User: A tyrosine in a loop is the only aromatic residue at this largely helical site on Prp, a ribosomal processing cysteine protease from Bacillota. What suits an 82-residue minibinder here?

Target sequence: MISVTFFRKENEIDEITVSGHAGYADQGEDIICAAVSVLTISILNGLTEIVGRKDLCEVVKDGYTNFTVPKSSSELQNIKTETLLATYQLGIQGIKEAYGDYLKINEVKK

Starting binder: SNSAKAIFEAKVEPAKKPAKKAVKEFIKKALDSTVDELKKREGSEDKIKELLEFAEEFLKSSDEVIDGPREKVIKERIKAAQ

In silico complex, binder last:
Amino acid sequence: MISVTFFRKENEIDEITVSGHAGYADQGEDIICAAVSVLTISILNGLTEIVGRKDLCEVVKDGYTNFTVPKSSSELQNIKTETLLATYQLGIQGIKEAYGDYLKINEVKK
Amino acid sequence: SNSAKAIFEAKVEPAKKPAKKAVKEFIKKALDSTVDELKKREGSEDKIKELLEFAEEFLKSSDEVIDGPREKVIKERIKAAQ
Repeated sequence: MISVTFFRKENEIDEITVSGHAGYADQGEDIICAAVSVLTISILNGLTEIVGRKDLCEVVKDGYTNFTVPKSSSELQNIKTETLLATYQLGIQGIKEAYGDYLKINEVKK
Repeated sequence: SNSAKAIFEAKVEPAKKPAKKAVKEFIKKALDSTVDELKKREGSEDKIKELLEFAEEFLKSSDEVIDGPREKVIKERIKAAQ
């Protein structure tokens, strides 16, 4: 099972945790793990390489990924960041709708 | 950079091909939805234009990452910083 947790400050996503990668027990779990991983990597690349969020903080451990995106003084940079994070959330929700038994979504308000 | 390599090796390689196809569809759907919501707001035309240009750049980069390992991207980032 994979858990994705969205942390919100003032109704905006500023931190995400992805956990639980053990047990490729069957093909359904493998596909979901790959879909979440490709989506997560694509959004991280978009934030760091395209938006230019060099202030993004990552923590990676076995079976655990966390990343934090501080608020920027640039309105355009914040709009692009918020769009990519909303895209990530919609993508995770889409995977949850298709494969709900293998993905858990959590919401936390700061 | 270590986070991207660890995610790729542990999660991505075993089911890479079917996952790439599914993620491309979700990314495009999510971006289309975001643009459609912005279109409902008055005075959003300049923001929509900037967002569409950004979204096209993101999709182009996503295709590279989806089609190839993040390790190559990390190596190129390290080389450019040298």

Reply: The starting binder has no reliable modelled position on Prp. All structures and binding verdicts here come from computation, with no experimental measurement behind them. Each variant makes replacements in the incumbent, the best binder so far.

User: What happens with Leu31 to Val, in the binder's first helix?

Reply: Leu31 has no dependable contacts to compare. The replacement is predicted to strengthen binding and is carried forward. The binder now settles into a defined position, although Val31 only grazes target Thr83, too little to explain the gain.

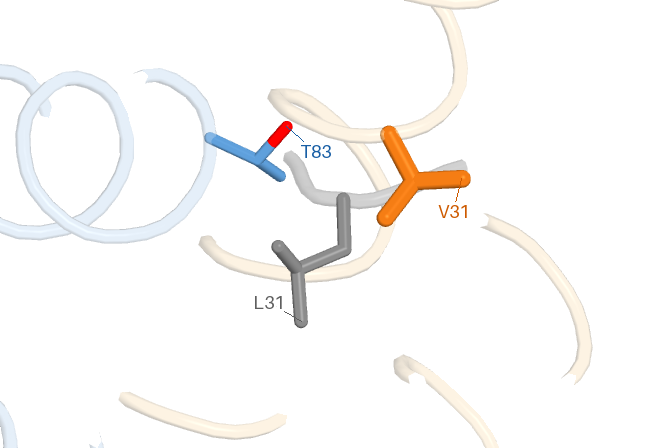
Binder Leu31 to Val, overlaid near target Thr83, with the old side chain gray, the new one orange and target residues blue. The close-ups each come from a single predicted structure, whose polar contacts are dashed; a bond that most other predictions lack is treated as absent in the text.

User: And Phe54 to Glu, in the second helix?

Reply: Phe54 rests against target Ile50, Val51, Lys80 and Leu84. Glutamate is predicted to weaken binding greatly, so the incumbent stands. No reliable placement remains, probably because a carboxylate is costly to bury in this mostly nonpolar patch.

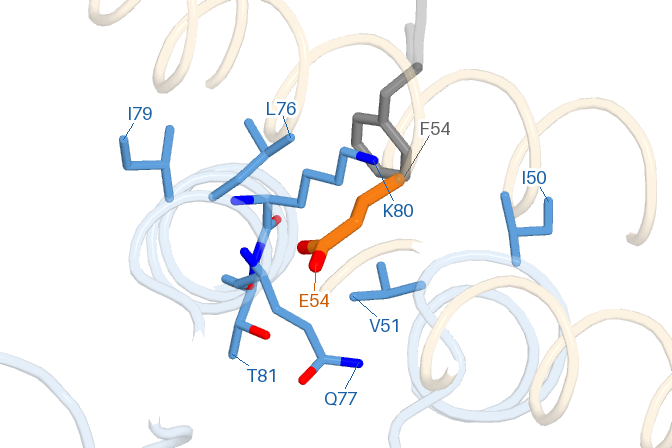
Binder Phe54 to Glu, overlaid near target Ile50, Val51 and Lys80.

User: What about Ala30 to Ser, in the first helix?

Reply: Ala30 lies against target Ala86 and Thr87. Predicted binding is about the same, and alanine stays. Serine hydrogen bonds to target Thr87, including its backbone, which may merely offset the packing it gives up.

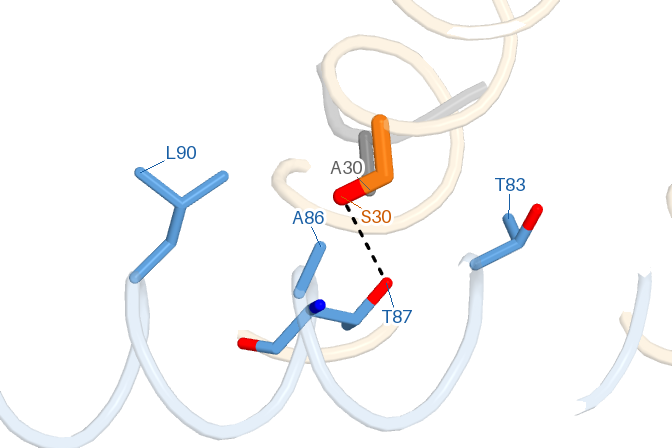
Binder Ala30 to Ser beside target Ala86 and Thr87.

User: Suppose Ala30 to Asn comes with Glu57 to Trp.

Reply: Ala30 meets target Ala86 and Thr87, while Glu57, in the second helix, touches target Ile50. The pair is predicted to weaken binding sharply and is dropped. The binder has no convincing position. Either larger side chain might crowd the interface, but their effects cannot be separated.

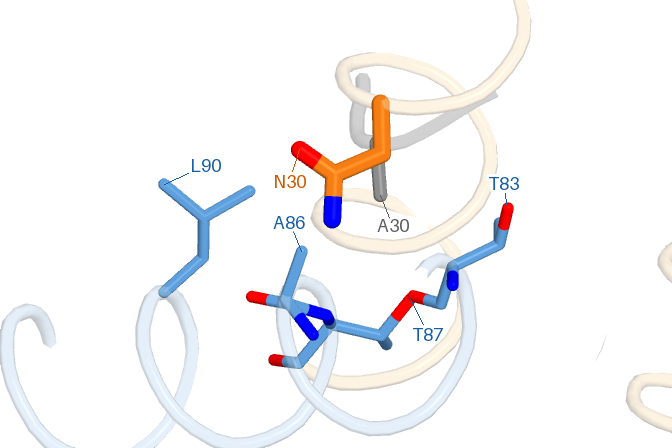
Binder Ala30 to Asn, overlaid near target Ala86 and Thr87.

User: How about Phe26 to Asp with Val31 to Gln?

Reply: In the first helix, Phe26 covers target Leu90 and Gly91, and Val31 brushes target Thr83. A large weakening of binding is predicted, so neither is kept. The complex becomes uncertain. Putting charge on a nonpolar surface is a plausible cause, though the glutamine may contribute.

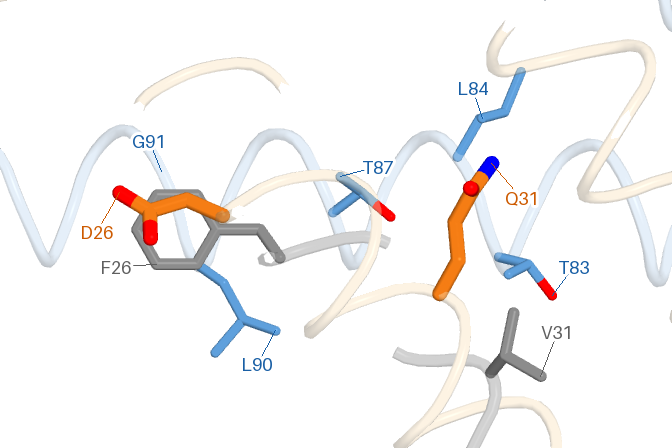
Binder Phe26 to Asp and Val31 to Gln, overlaid near target Thr83, Leu90 and Gly91.

User: What does Arg77 to Glu do?

Reply: Arg77, in the second helix, hydrogen bonds to target Thr65. Reversing the charge leaves predicted binding roughly level, and the incumbent remains. Glu77 finds no lasting partner, suggesting that the hydrogen bond is worth little.

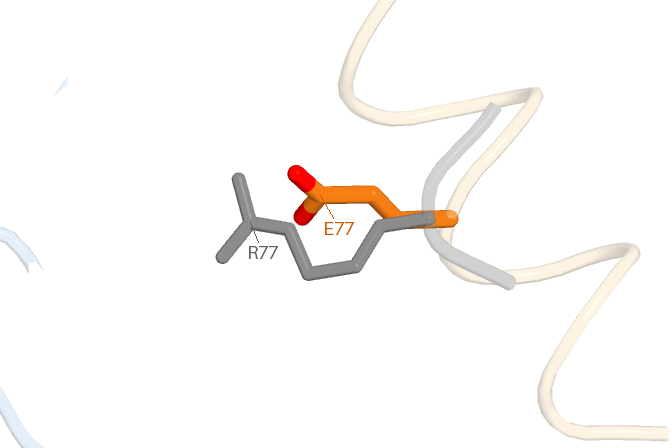
Binder Arg77 to Glu, overlaid, with no target residue near enough to draw.

User: And Ala30 to Thr?

Reply: Ala30 still sits on target Ala86 and Thr87. Threonine is predicted to strengthen binding and joins Val31 in the incumbent. It keeps both contacts, reaches target Leu90 and hydrogen bonds to target Thr87. Since serine's hydroxyl brings no clear benefit, the likely advantage is threonine's extra methyl group, which lets it pack and hydrogen bond at once.

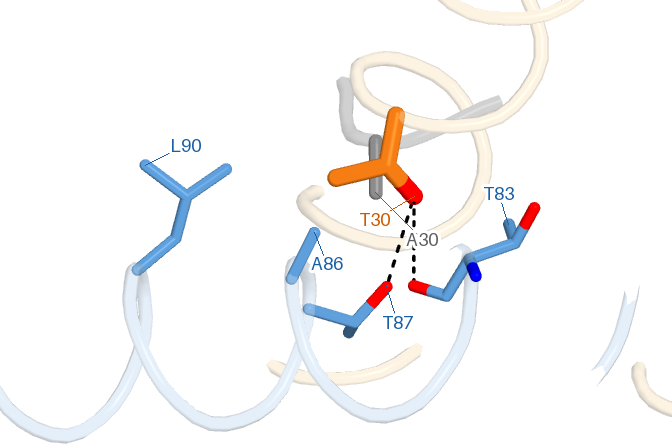
Binder Ala30 to Thr beside target Ala86, Thr87 and Leu90.

User: What of Phe54 to Glu together with Pro69 to His?

Reply: Phe54 occupies the patch around target Ile50 and Leu84, while Pro69, also in the second helix, skims target Asn45. This variant is predicted to weaken binding severely and is set aside. It has no trustworthy placement. The glutamate could account for that, leaving histidine's effect unknown.

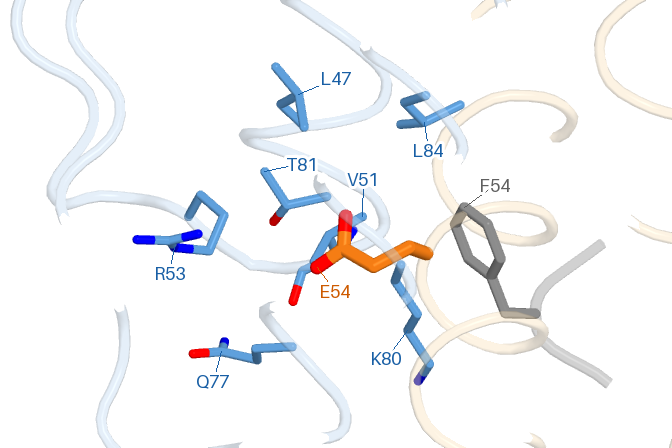
Binder Phe54 to Glu, overlaid near target Val51, Lys80 and Leu84.

User: And Phe54 to Glu alone, on this incumbent?

Reply: The ring again contacts target Ile50, Val51, Lys80 and Leu84. Predicted binding weakens drastically, so Phe54 stays. The binder loses its defined position even with Pro69 intact, supporting the idea that this patch needs nonpolar cover.

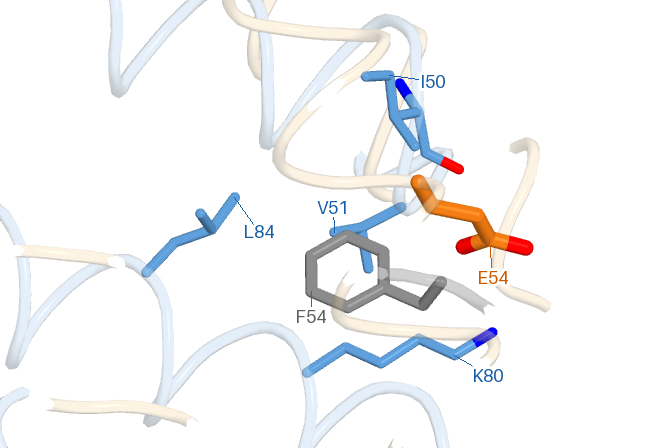
Binder Phe54 to Glu, overlaid near target Ile50, Val51, Lys80 and Leu84.

User: How does Pro18 to Ile fare?

Reply: Pro18, in the first helix, makes no consistent target contact. The replacement is predicted to strengthen binding and is retained. Ile18 nestles against target Ala35, Ile95 and the loop tyrosine, Tyr99. Binder Pro14, Ala15 and Ala19 also gain contacts, while some others lapse, including binder Thr30 with target Leu90. Isoleucine probably fills an unused hydrophobic patch, and removing proline may steady the helix.

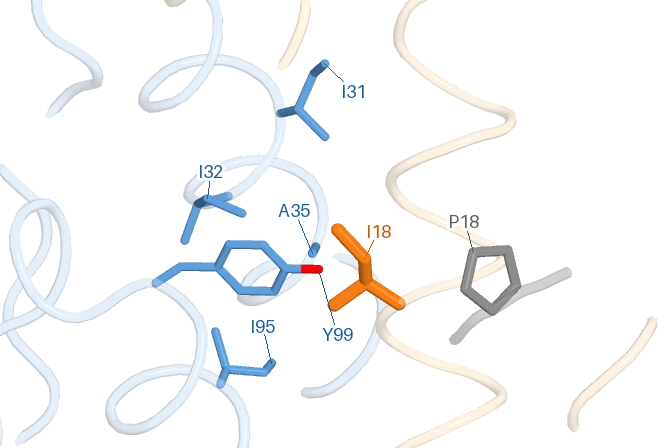
Binder Pro18 to Ile, overlaid near target Ala35, Ile95 and Tyr99.

User: What about Ile27 to Leu plus Arg77 to Ile?

Reply: Ile27, in the first helix, leans on target Thr87, and Arg77 now touches and hydrogen bonds to target Ser37. Together the replacements are predicted to strengthen binding, and both enter the incumbent. Leu27 lightly meets target Thr83, Leu84 and Thr87, while Ile77 has no stable partner. Binder Phe26 gains target Thr87, binder Ser61 hydrogen bonds to target Asn45, and binder Thr30 shifts its packing to target Thr83. The benefit may lie in this resettling, with neither replacement separately credited.

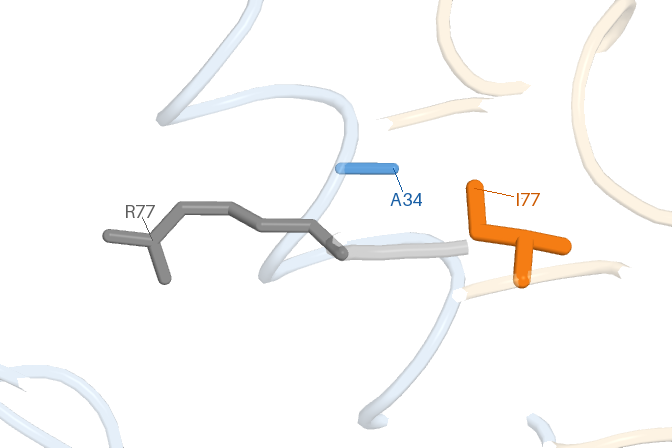
Binder Arg77 to Ile, overlaid near target Ala34.

User: And Lys11 to His?

Reply: Lys11, in the first helix, forms a salt bridge with target Asp30. Little change in binding is predicted, so lysine remains. His11 lies against target Gln27 and Ile31, perhaps compensating for the lost charge pair.

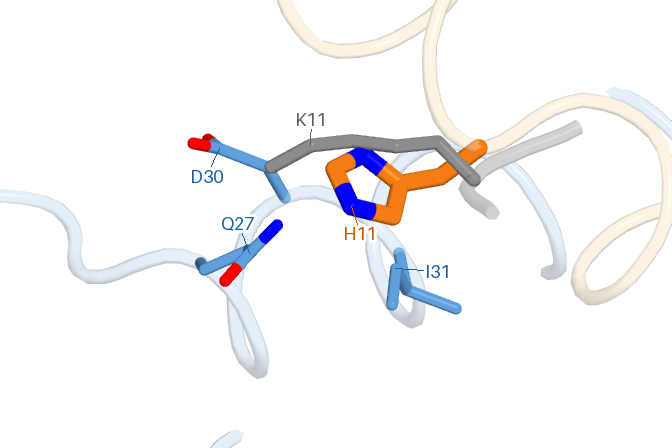
Binder Lys11 to His beside target Gln27, Asp30 and Ile31.

User: What follows from Thr30 to Val with Thr34 to Ile?

Reply: Thr30 touches target Thr83 and hydrogen bonds to target Thr87. Thr34, a turn along, grazes target Ile79 and Thr83. The combination is predicted to weaken binding greatly and is discarded. No dependable arrangement emerges. Valine resembles threonine in shape but lacks its hydroxyl, so the missing hydrogen bond may matter, as may the bulk of Ile34.

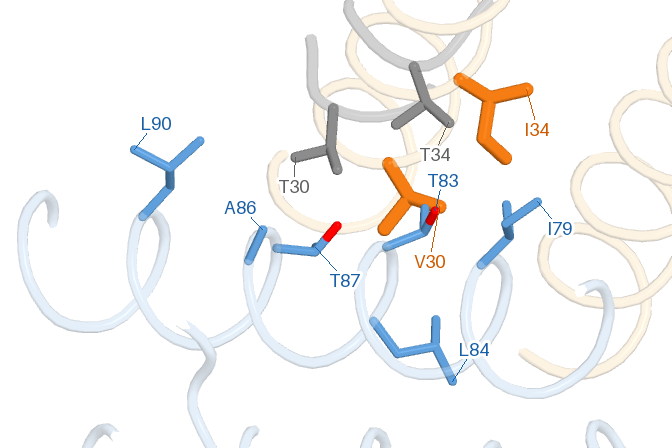
Binder Thr30 to Val and Thr34 to Ile, overlaid near target Ile79, Thr83 and Thr87.

User: How about Phe58 to Ile?

Reply: From the second helix, Phe58 spans target Ile43, Gly46, Ile50 and Leu84. Much weaker binding is predicted, and phenylalanine stays. Ile58 keeps target Ile50 and Leu84 but misses the others, and binder Ser61 loses its hydrogen bond. A shorter, branched side chain apparently cannot match the flat ring's reach over the glycine.

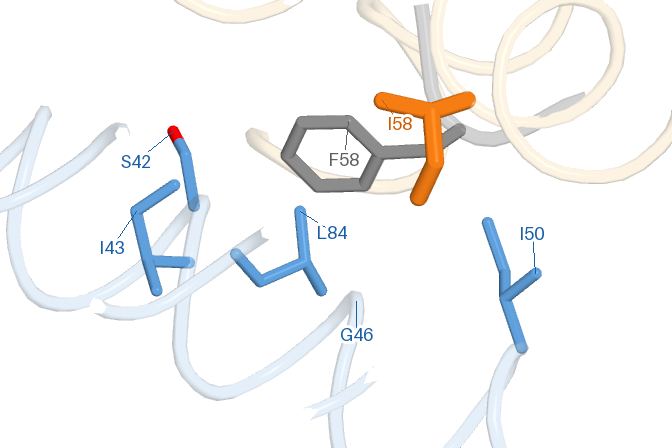
Binder Phe58 to Ile beside target Ile43, Gly46, Ile50 and Leu84.

User: And Phe26 to Leu with Glu50 to Val?

Reply: Phe26 covers target Thr87, Leu90 and Gly91, and Glu50, in the second helix, meets target Leu76. These are predicted to weaken binding substantially, leaving the incumbent in place. Leu26 loses target Thr87, while Val50 keeps target Leu76. The binder shifts, and its Ile18 leaves target Ala35 and Ile95. Losing the ring may drive the shift, but neither replacement is examined alone.

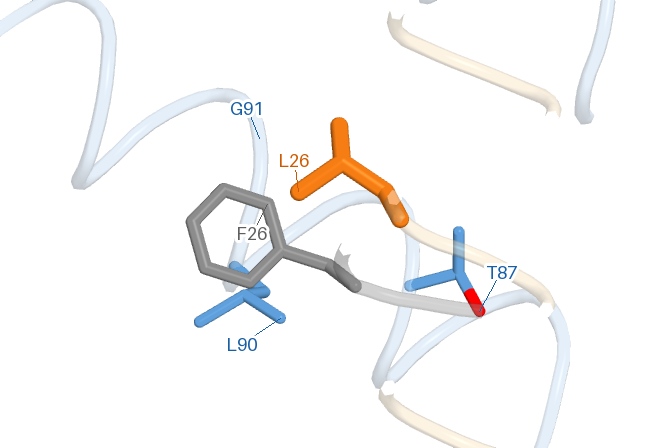
Binder Phe26 to Leu beside target Thr87, Leu90 and Gly91.

User: What about Pro14 to Arg with Arg70 to Gly?

Reply: Pro14, in the first helix, brushes target Ile31, and Arg70, in the second, rests on target Ile41. This pair is predicted to strengthen binding greatly and is carried forward. Arg14 lies against target Ile31, while Gly70 just reaches target Val38. Binder Phe58, Ile74 and Ile77 gain target Ser42, Ala34 and Cys33, respectively. Removing a proline or a bulky arginine may let the helices seat better, though the credit cannot be divided.

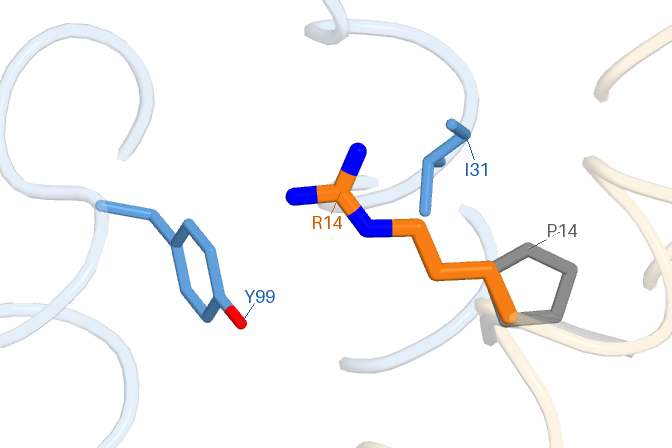
Binder Pro14 to Arg beside target Ile31 and Tyr99.

User: And Lys47 to Gly?

Reply: Lys47, in the second helix, makes a salt bridge with target Glu75. Predicted binding hardly moves, and lysine is retained. Gly47 skims target Leu76, and binder Ala81 picks up target Asp30. The bridge may add little, as is common when water competes for the charges.

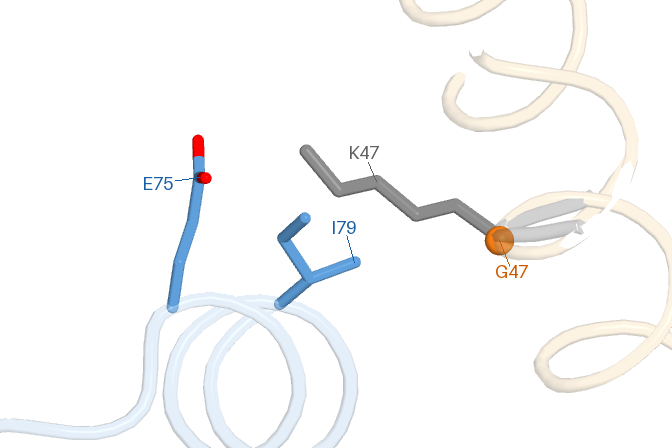
Binder Lys47 to Gly beside target Glu75 and Ile79.

User: Which design ranks best overall?

Reply: The one combining Pro14 to Arg, Pro18 to Ile, Ile27 to Leu, Ala30 to Thr, Leu31 to Val, Arg70 to Gly and Arg77 to Ile. It is predicted to bind far more strongly than the start, with a confidently modelled interface.

Its sequence: SNSAKAIFEAKVERAKKIAKKAVKEFLKKTVDSTVDELKKREGSEDKIKELLEFAEEFLKSSDEVIDGPGEKVIKEIIKAAQ

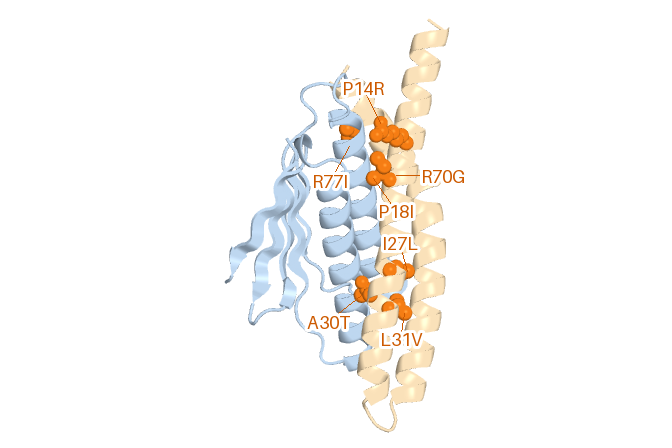
The whole final complex, with the target pale blue, the binder pale orange and side chains that differ from the start as orange spheres.

User: So what does this target want from a binder?

Reply: The predictions favor two helices presenting a broad nonpolar face. Binder Phe54 and Phe58 cover the patch around target Ile50 and Leu84. Binder Phe26 covers target Leu90 and Gly91, though the case for its ring rests on paired replacements. Binder position 18 suits a hydrophobic side chain reaching target Ile95 and Tyr99, and position 30 suits threonine, which packs while hydrogen bonding to target Thr87. Binder Arg14 with Gly70, and Leu27 with Ile77, are favored as pairs, and Val31 for reasons that remain unclear.

The salt bridges from binder Lys11 and Lys47 each appear dispensable. The predictions argue against glutamate at binder position 54, isoleucine at 58 and proline at 18, and more tentatively against giving up the ring at 26 or the hydroxyl at 30.